The site on this TonB C-terminal domain-containing protein from Alcaligenaceae poses a mixed chemical problem. A helix carrying acidic, polar and aliphatic side chains lies beside a β-strand that offers backbone hydrogen bonds and a lysine, with aromatic and leucine side chains between the two. A binder has to cover the nonpolar surface while finding partners for the polar groups it takes away from water.

Target sequence: MIKTIATTTLLVAFLGINVAHADTDKNHEQLNQTILECAHAKLHFAYRQDNLKAHYEVLVDDKLQASDAQITHPSGEKAFDQAVIKALKDCPKYPEALRNSRFNGVFKYTR

Starting binder, a 125-residue nanobody (VHH): DVQLVESGGGLVNPGGSLRLSCAASGRLSSNSWIGWFRQAPGKEREFVVAISRYGFILDAVSLEGRFTISRDNAKNTVYLQINSLRPEDTAVYYCASADLGPGLNLYSPDSYAYWGQGTLVTVSS

In silico complex, binder last:
Amino acid sequence: MIKTIATTTLLVAFLGINVAHADTDKNHEQLNQTILECAHAKLHFAYRQDNLKAHYEVLVDDKLQASDAQITHPSGEKAFDQAVIKALKDCPKYPEALRNSRFNGVFKYTR
Amino acid sequence: DVQLVESGGGLVNPGGSLRLSCAASGRLSSNSWIGWFRQAPGKEREFVVAISRYGFILDAVSLEGRFTISRDNAKNTVYLQINSLRPEDTAVYYCASADLGPGLNLYSPDSYAYWGQGTLVTVSS
Repeated sequence: MIKTIATTTLLVAFLGINVAHADTDKNHEQLNQTILECAHAKLHFAYRQDNLKAHYEVLVDDKLQASDAQITHPSGEKAFDQAVIKALKDCPKYPEALRNSRFNGVFKYTR
Repeated sequence: DVQLVESGGGLVNPGGSLRLSCAASGRLSSNSWIGWFRQAPGKEREFVVAISRYGFILDAVSLEGRFTISRDNAKNTVYLQINSLRPEDTAVYYCASADLGPGLNLYSPDSYAYWGQGTLVTVSS
């Protein structure tokens, strides 16, 4: 039995996931840029290592502010990771699309 | 005004590596981003990677880390290291600059005000 909602999800699991994945990647890239723009002015530090990559999770509340921010995969330089968390918490307004949701993103940096 | 000059293109074998350079002259603002785009024959320009004046990087998820951007601030130069080259990487590679502002989409070539003339990368098939 093809039901249906799940069929849209399941039948789309190959094709729809690929299409939704591509659209999700494009939207995710735009949100990642928007969050970087919000936070990046606070990240003007000379860090010791090249090619730092910090994965983070931010929870955005109904006022479009960070209710929580954490590193989900560290960059290898604690000072950079801590600066990322602080910058995420200091962002005064997150994009409307993130209201009451979580976002998993990445900050990439090189000297 | 800003002028951008790409160099380092050429013919390479599949699996090889190539380093492109983008030399900027003139003054870039603290809000400037330098981006790399590529254009294969018959295709639109495709975003590859961009770097801010402070070293922050935005890259295209679809290119999966084969493209590494770096910079030398003393030379006002940005580099694109391309590894594990494939025939589908054959394109003219452009560097471009944009000043970040409200609503600017760094993934879009329309956001970039200054462009180099391009350097051709050919990966033999």

Nothing here is measured: the structures are predicted, and each outcome reflects how a model rates that variant's interface. Residues are numbered sequentially along each chain, not by an antibody scheme.

In the starting design, CDR2 runs along the target strand, where binder G55 and I57 pair backbone to backbone with target T110 and K108. CDR3 lies against the helix around target E29, Q33 and E37, while W33 of CDR1 meets target L36. This design is the current lead as the trials begin.

Trial 1 changes the binder by F56A, and it is predicted to bind the target far less strongly. In CDR2, F56 reaches between helix and strand to touch target L36, H40, L43 and Y109. With alanine there, the model cannot place the binder reliably. A methyl group probably leaves too much of this largely nonpolar pocket empty, and F56 stays.

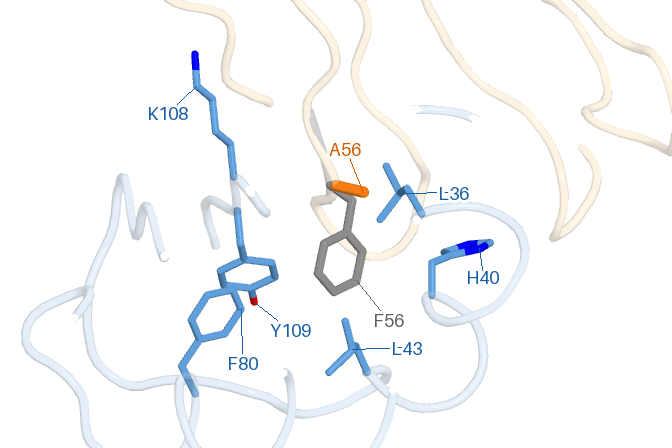
F56A laid onto the earlier design's pose, with the old side chain gray, the new one orange and target residues including L36, H40, L43 and Y109 blue. These views use one predicted model apiece and draw its polar contacts as dashes; only those that persist from model to model count as bonds in the text.

Relative to the current lead, S52T/L106W in trial 2 makes a far poorer predicted binder. S52 in CDR2 only grazes target H40, whereas L106 in CDR3 rests against target Q33 and hydrogen-bonds to it through the backbone. The variant has no dependable pose. An indole may be too bulky against the helix, but the added methyl of threonine could also be responsible, and neither change is kept.

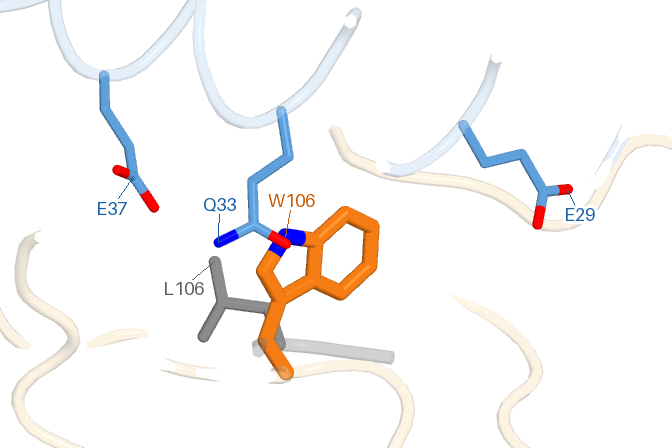
L106W laid onto the earlier design's pose, beside target E29, Q33 and E37.

In trial 3, adding L104I/N105D is expected to make binding much weaker. Both positions are in CDR3, where the L104 backbone hydrogen-bonds to target Q33 and N105 brushes target Q30 and Q33. No convincing complex emerges for the variant, which is dropped. A new negative charge near an already acidic helix is a plausible cause, although the trial does not separate the two changes.

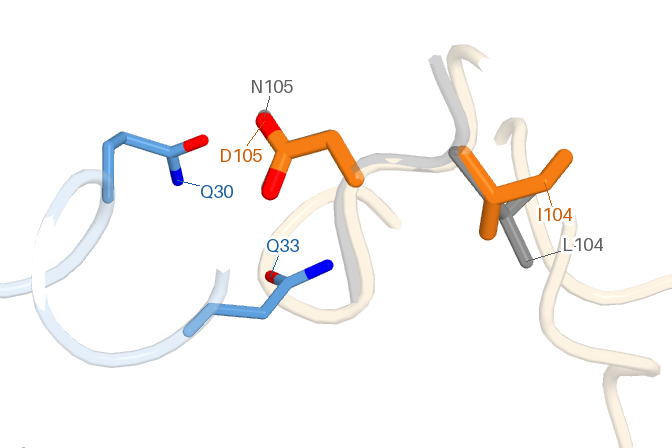
L104I/N105D laid onto the earlier design's pose, near target Q30 and Q33.

In trial 4, the affinity of the Y54K/L104V variant is estimated to be higher than that of the current lead. Y54 in CDR2 simply leans on target H40. Lysine keeps that contact, hydrogen-bonds to the H40 backbone and reaches target F45, which suits a flexible hydrocarbon chain ending in a donor. In CDR3, V104 retains the backbone bond to target Q33.

Elsewhere, framework V61 gains contact with target D25 and H28, and framework R71 bonds to the backbone of target T110, while some packing against target Q33 and L36 is lost. Lysine makes the more visible difference, but neither change is tested alone. Y54K/L104V becomes the current lead.

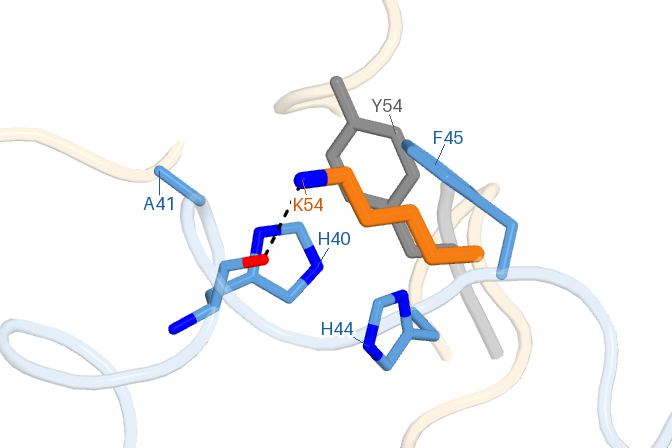
Y54K with target H40, A41, H44 and F45.

When it comes to F56L in trial 5, predicted binding gets worse. In the current lead, this CDR2 phenylalanine touches target H40 and L43 on one side and the strand residues F107 and Y109 on the other. Leucine keeps only H40 and L43. Taken with the alanine result, this suggests that the pocket needs the reach and flat face of a ring as well as nonpolar character. F56 is retained.

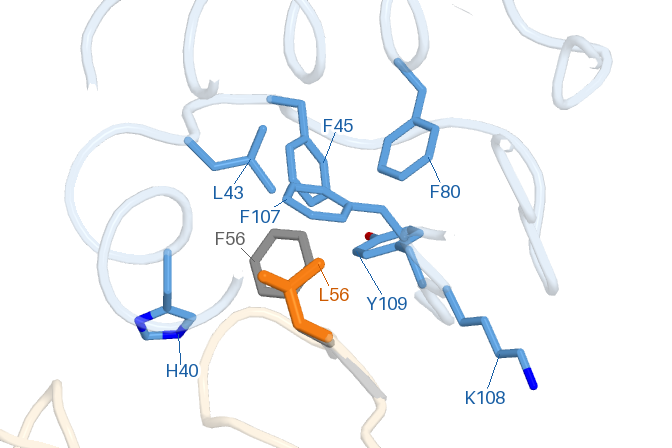
F56L among target H40, L43, F45, F80, F107 and Y109.

If the binder is changed by D110G, as in trial 6, it is predicted to bind about as strongly as before. This CDR3 position makes no lasting contact with the target as either aspartate or glycine, so the lost charge presumably matters little to the interface. The change is not carried forward.

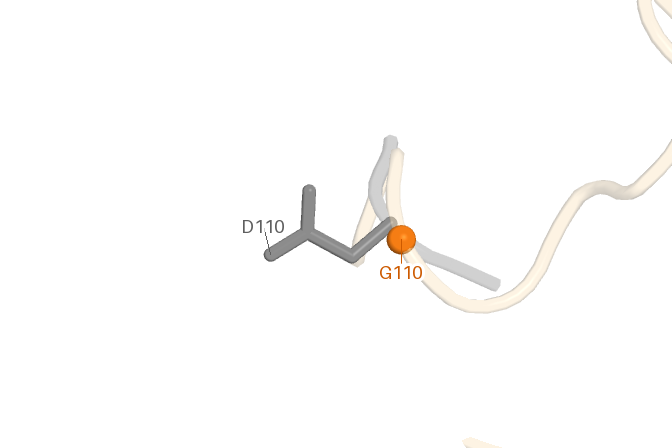
D110G in the binder, with no target residue close enough to be drawn.

Compared with the current lead, S52L/L58Y in trial 7 gives a much poorer binder in the model. Within CDR2, S52 now touches and hydrogen-bonds to target H40, and L58 lies against target L36. Both replacements are larger, and leucine also lacks the serine hydroxyl. Crowding against the helix is a reasonable guess, but the variant's placement is too uncertain to show it. Both changes are discarded.

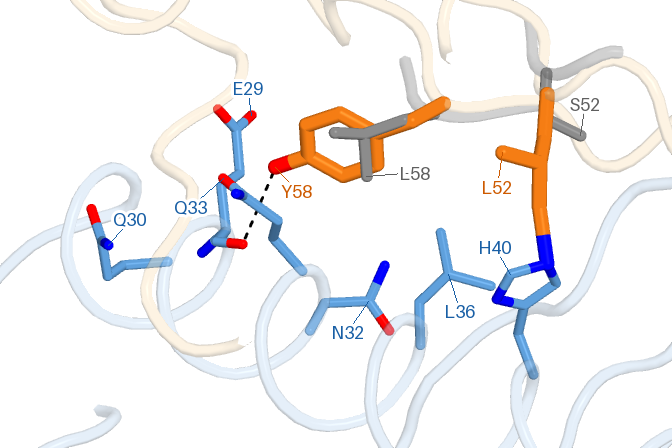
S52L/L58Y with target residues including N32, Q33, L36 and H40.

Adding W33V in trial 8 is expected to make binding much tighter. The CDR1 tryptophan contacts target L36 and H40, while valine has no persistent target contact. The gains appear around it: the binder S30 backbone bonds to target H40, binder K54 bonds to the backbone of target L43, and binder F56 regains target L36. In exchange, binder L58 leaves target L36 and binder Y107 leaves target N32.

The likely reading is that the indole, despite its own contacts, keeps neighbouring residues from settling onto the target. W33V joins Y54K/L104V in the current lead.

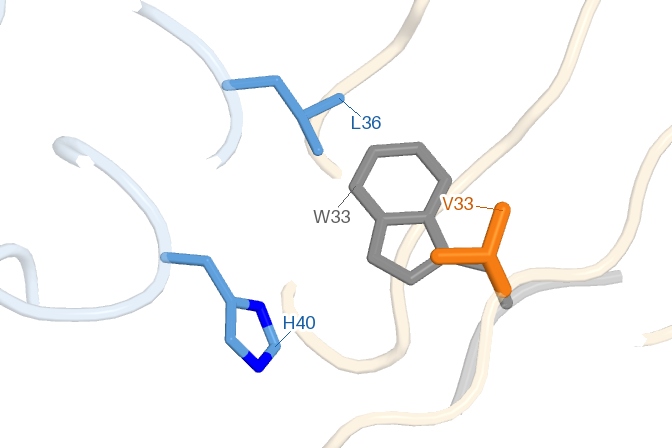
W33V with target L36 and H40.

In trial 9, the G55V/D59L variant's affinity is estimated to be far below that of the current lead. Both changes fall where CDR2 follows the target strand, with G55 paired to the backbone of target T110 and D59 forming a salt bridge to target K108. The model finds no reliable arrangement for the variant. Valine may strain the backbone pairing, and leucine cannot form the salt bridge, so either could be the cause. Neither is kept.

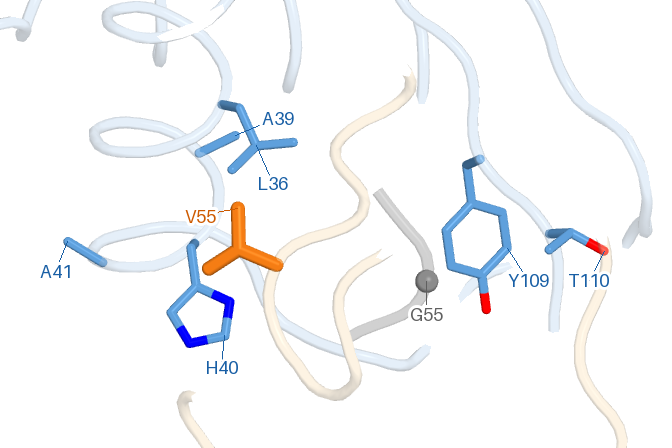
G55V laid onto the earlier design's pose, with target residues including H40, Y109 and T110.

As for I57Y/D59Y in trial 10, computed binding gets much worse. At CDR2 position 57, tyrosine keeps the backbone bond to target K108 and the packing along K108, Y109 and T110. At position 59, it gives up the salt bridge and scarcely reaches that lysine. The binder also shifts, and its V61 loses target D25 and H28. The missing charge pair is a natural suspect, though the bulk of two new rings may contribute. The current lead stands.

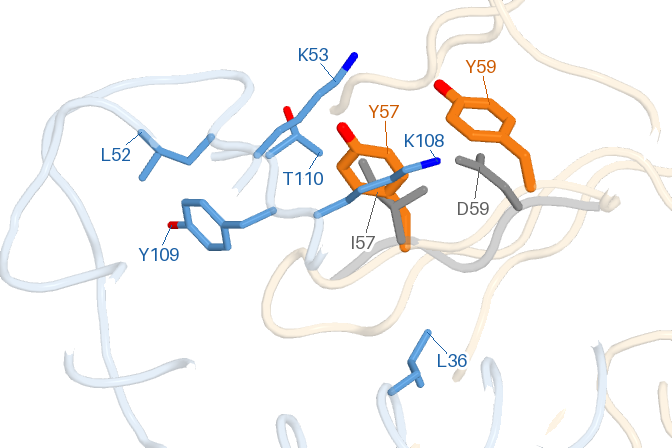
I57Y/D59Y with target residues including K108, Y109 and T110.

With N105Q in trial 11, the binder is predicted to bind about as strongly as the current lead. Either amide only skims target Q33 from CDR3, so the extra methylene seems to have little to act on. Binder S52 gains packing against target H40 while binder N31 loses its hydrogen bond to it. N105 stays.

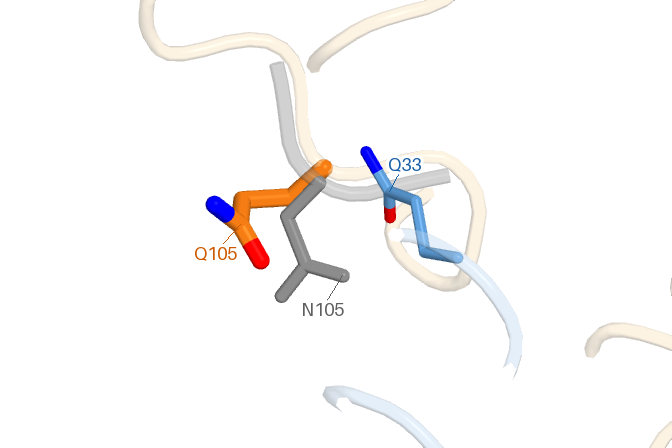
N105Q beside target Q33.

Relative to the current lead, N31T/I57E in trial 12 makes a poorer predicted binder. In CDR1, threonine loses the hydrogen bond that N31 makes to target H40. In CDR2, glutamate preserves the backbone pairing and contact with target K108 and adds a hydrogen bond to T110, but it loses isoleucine's packing against target Y109 and T110. A polar bond may be poor payment for nonpolar cover on this strand, especially as the N31 bond disappears harmlessly in trial 11. The changes are not separated, however, and both are dropped.

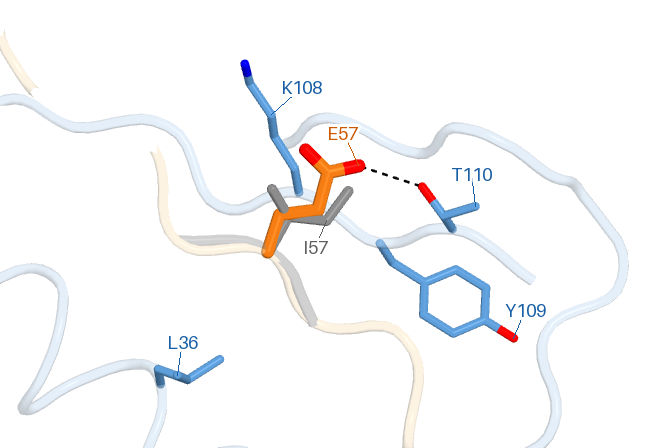
I57E with target L36, K108, Y109 and T110.

In trial 13, adding S30L/K54M is expected to weaken binding. Position 30 in CDR1 bonds to target H40 through its backbone, and leucine does so just as serine does. In CDR2, methionine touches target H40 and H44, but lysine's bonds to the backbone of target H40 and L43 are gone, along with its F45 contact. Binder S52 also loses its bond to target H40. This points to the lysine amine as useful where the helix ends, without clearing S30L. Neither change is adopted.

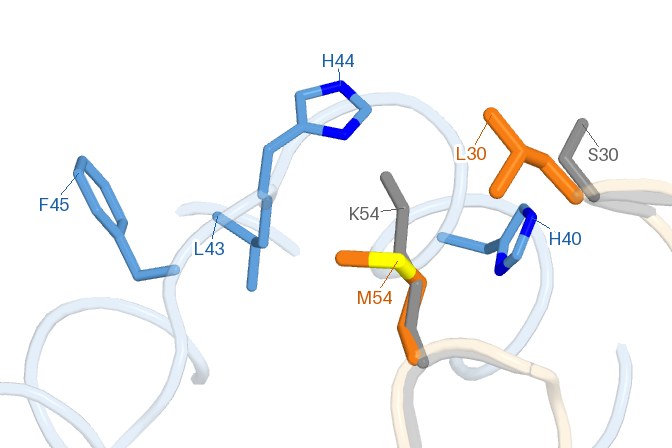
S30L/K54M with target H40, L43, H44 and F45.

The affinity of the G55F variant in trial 14 is estimated to be far lower than that of the current lead. This CDR2 position keeps its backbone bond to target T110, and the ring adds packing against target Y109, T110 and R111. Yet binder N31 loses target H40, binder I57 loses target Y109, and binder V61 loses target E29. Making room for a side chain here appears to disturb the fit across the site, so glycine stays.

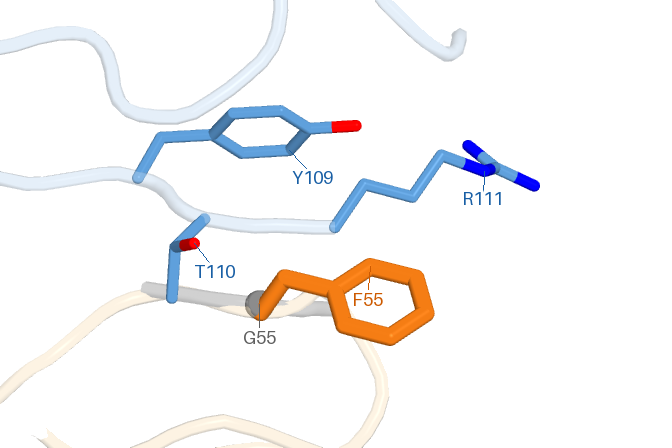
G55F with target Y109, T110 and R111.

When it comes to G55R in trial 15, modelled binding gets worse. Arginine also preserves the backbone pairing and lies against target Y109, T110 and R111, adding a hydrogen bond to the R111 backbone. Meanwhile, framework R71 loses its bond to target T110 and its packing against R111, and binder N31 loses its bond to target H40. Aromatic and charged replacements both fall short, which suggests that glycine's small size or backbone freedom is what counts. The change is rejected.

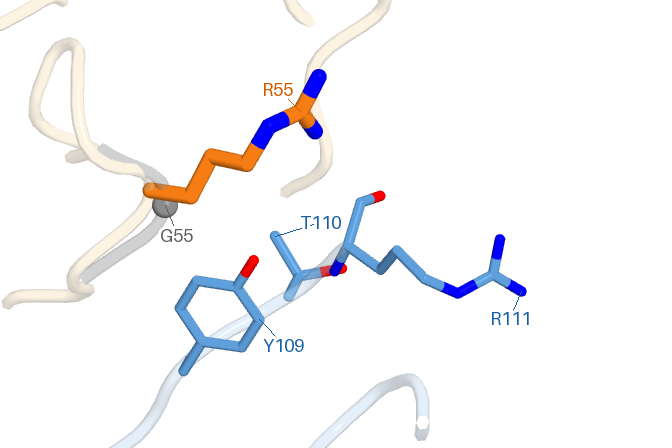
G55R with target Y109, T110 and R111.

If the binder is changed by R53P, as in trial 16, it is predicted to hold the target about as strongly as before. Arginine at this CDR2 position hardly meets target H40, whereas proline sits against it. Binder Y107 gains a hydrogen bond to target N32, while binder S52 loses its bond to target H40 and binder K54 loses target F45. These effects seem to cancel, and R53 is retained.

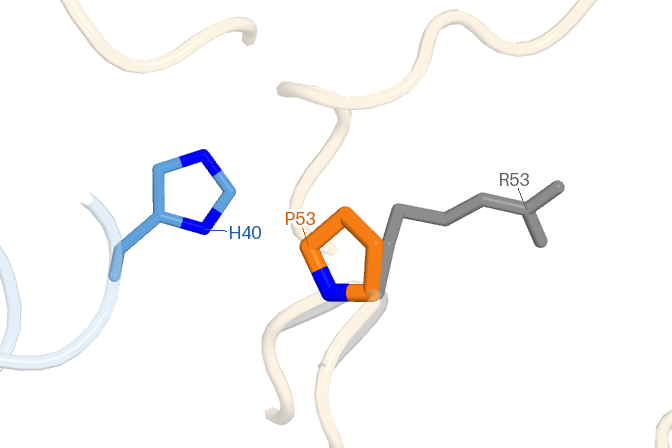
R53P beside target H40.

Set against the current lead, S30T in trial 17 gives a roughly equivalent predicted binder. The bond from this CDR1 position to target H40 uses the binder's backbone, which probably explains why it survives the added methyl. The bond from binder N31 to target H40 and the contact of binder K54 with target F45 drop out at no evident cost. S30 stays.

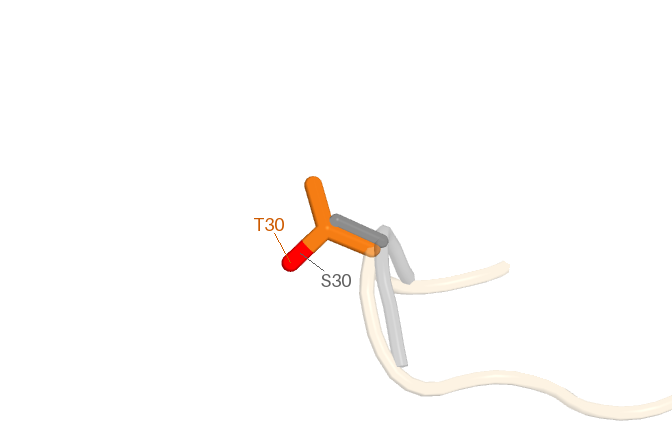
S30T in the binder, with no target residue close enough to be drawn.

The best design overall is W33V/Y54K/L104V. It is predicted to bind far better than the starting design, and its interface is modelled with confidence.

Final sequence: DVQLVESGGGLVNPGGSLRLSCAASGRLSSNSVIGWFRQAPGKEREFVVAISRKGFILDAVSLEGRFTISRDNAKNTVYLQINSLRPEDTAVYYCASADLGPGVNLYSPDSYAYWGQGTLVTVSS

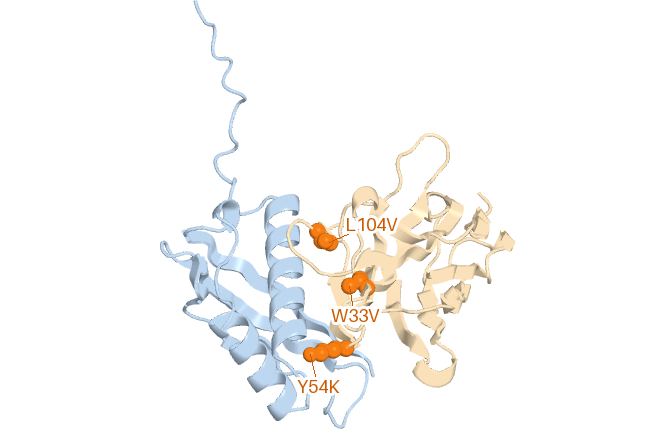
The whole final complex, with the target pale blue, the binder pale orange and the side chains changed by W33V/Y54K/L104V as orange spheres.

The predictions favor a binder whose CDR2 pairs with the target strand and fills the space between that strand and the helix. They prefer glycine at binder position 55, against target T110, and phenylalanine at 56, among target L36, A39, H40, L43, F107 and Y109. Paired changes suggest, less firmly, an aliphatic residue at 57 to cover the strand, an acid at 59 for target K108, and lysine at 54 to donate hydrogen bonds to the backbone of target H40 and L43.

Along the helix, the predictions favor compact valine over tryptophan at binder position 33. The preferred design also keeps a small polar S52 beside target H40 and holds target Q33 through the backbones of V104 and L106, with framework V61 and R71 supporting the two ends of the site. Binder positions 30, 53, 105 and 110 each tolerate the single change tried, without predicted gain.

The changes to avoid are shrinking binder F56 and giving G55 a side chain. On the weaker evidence of pairs, it is also prudent to avoid removing the charges at binder positions 54 and 59, adding acids at 57 or 105, or adding bulk at 52, 58 or 106. At this site, a side chain that makes more contacts of its own can still lower predicted affinity, apparently by keeping its neighbours from fitting.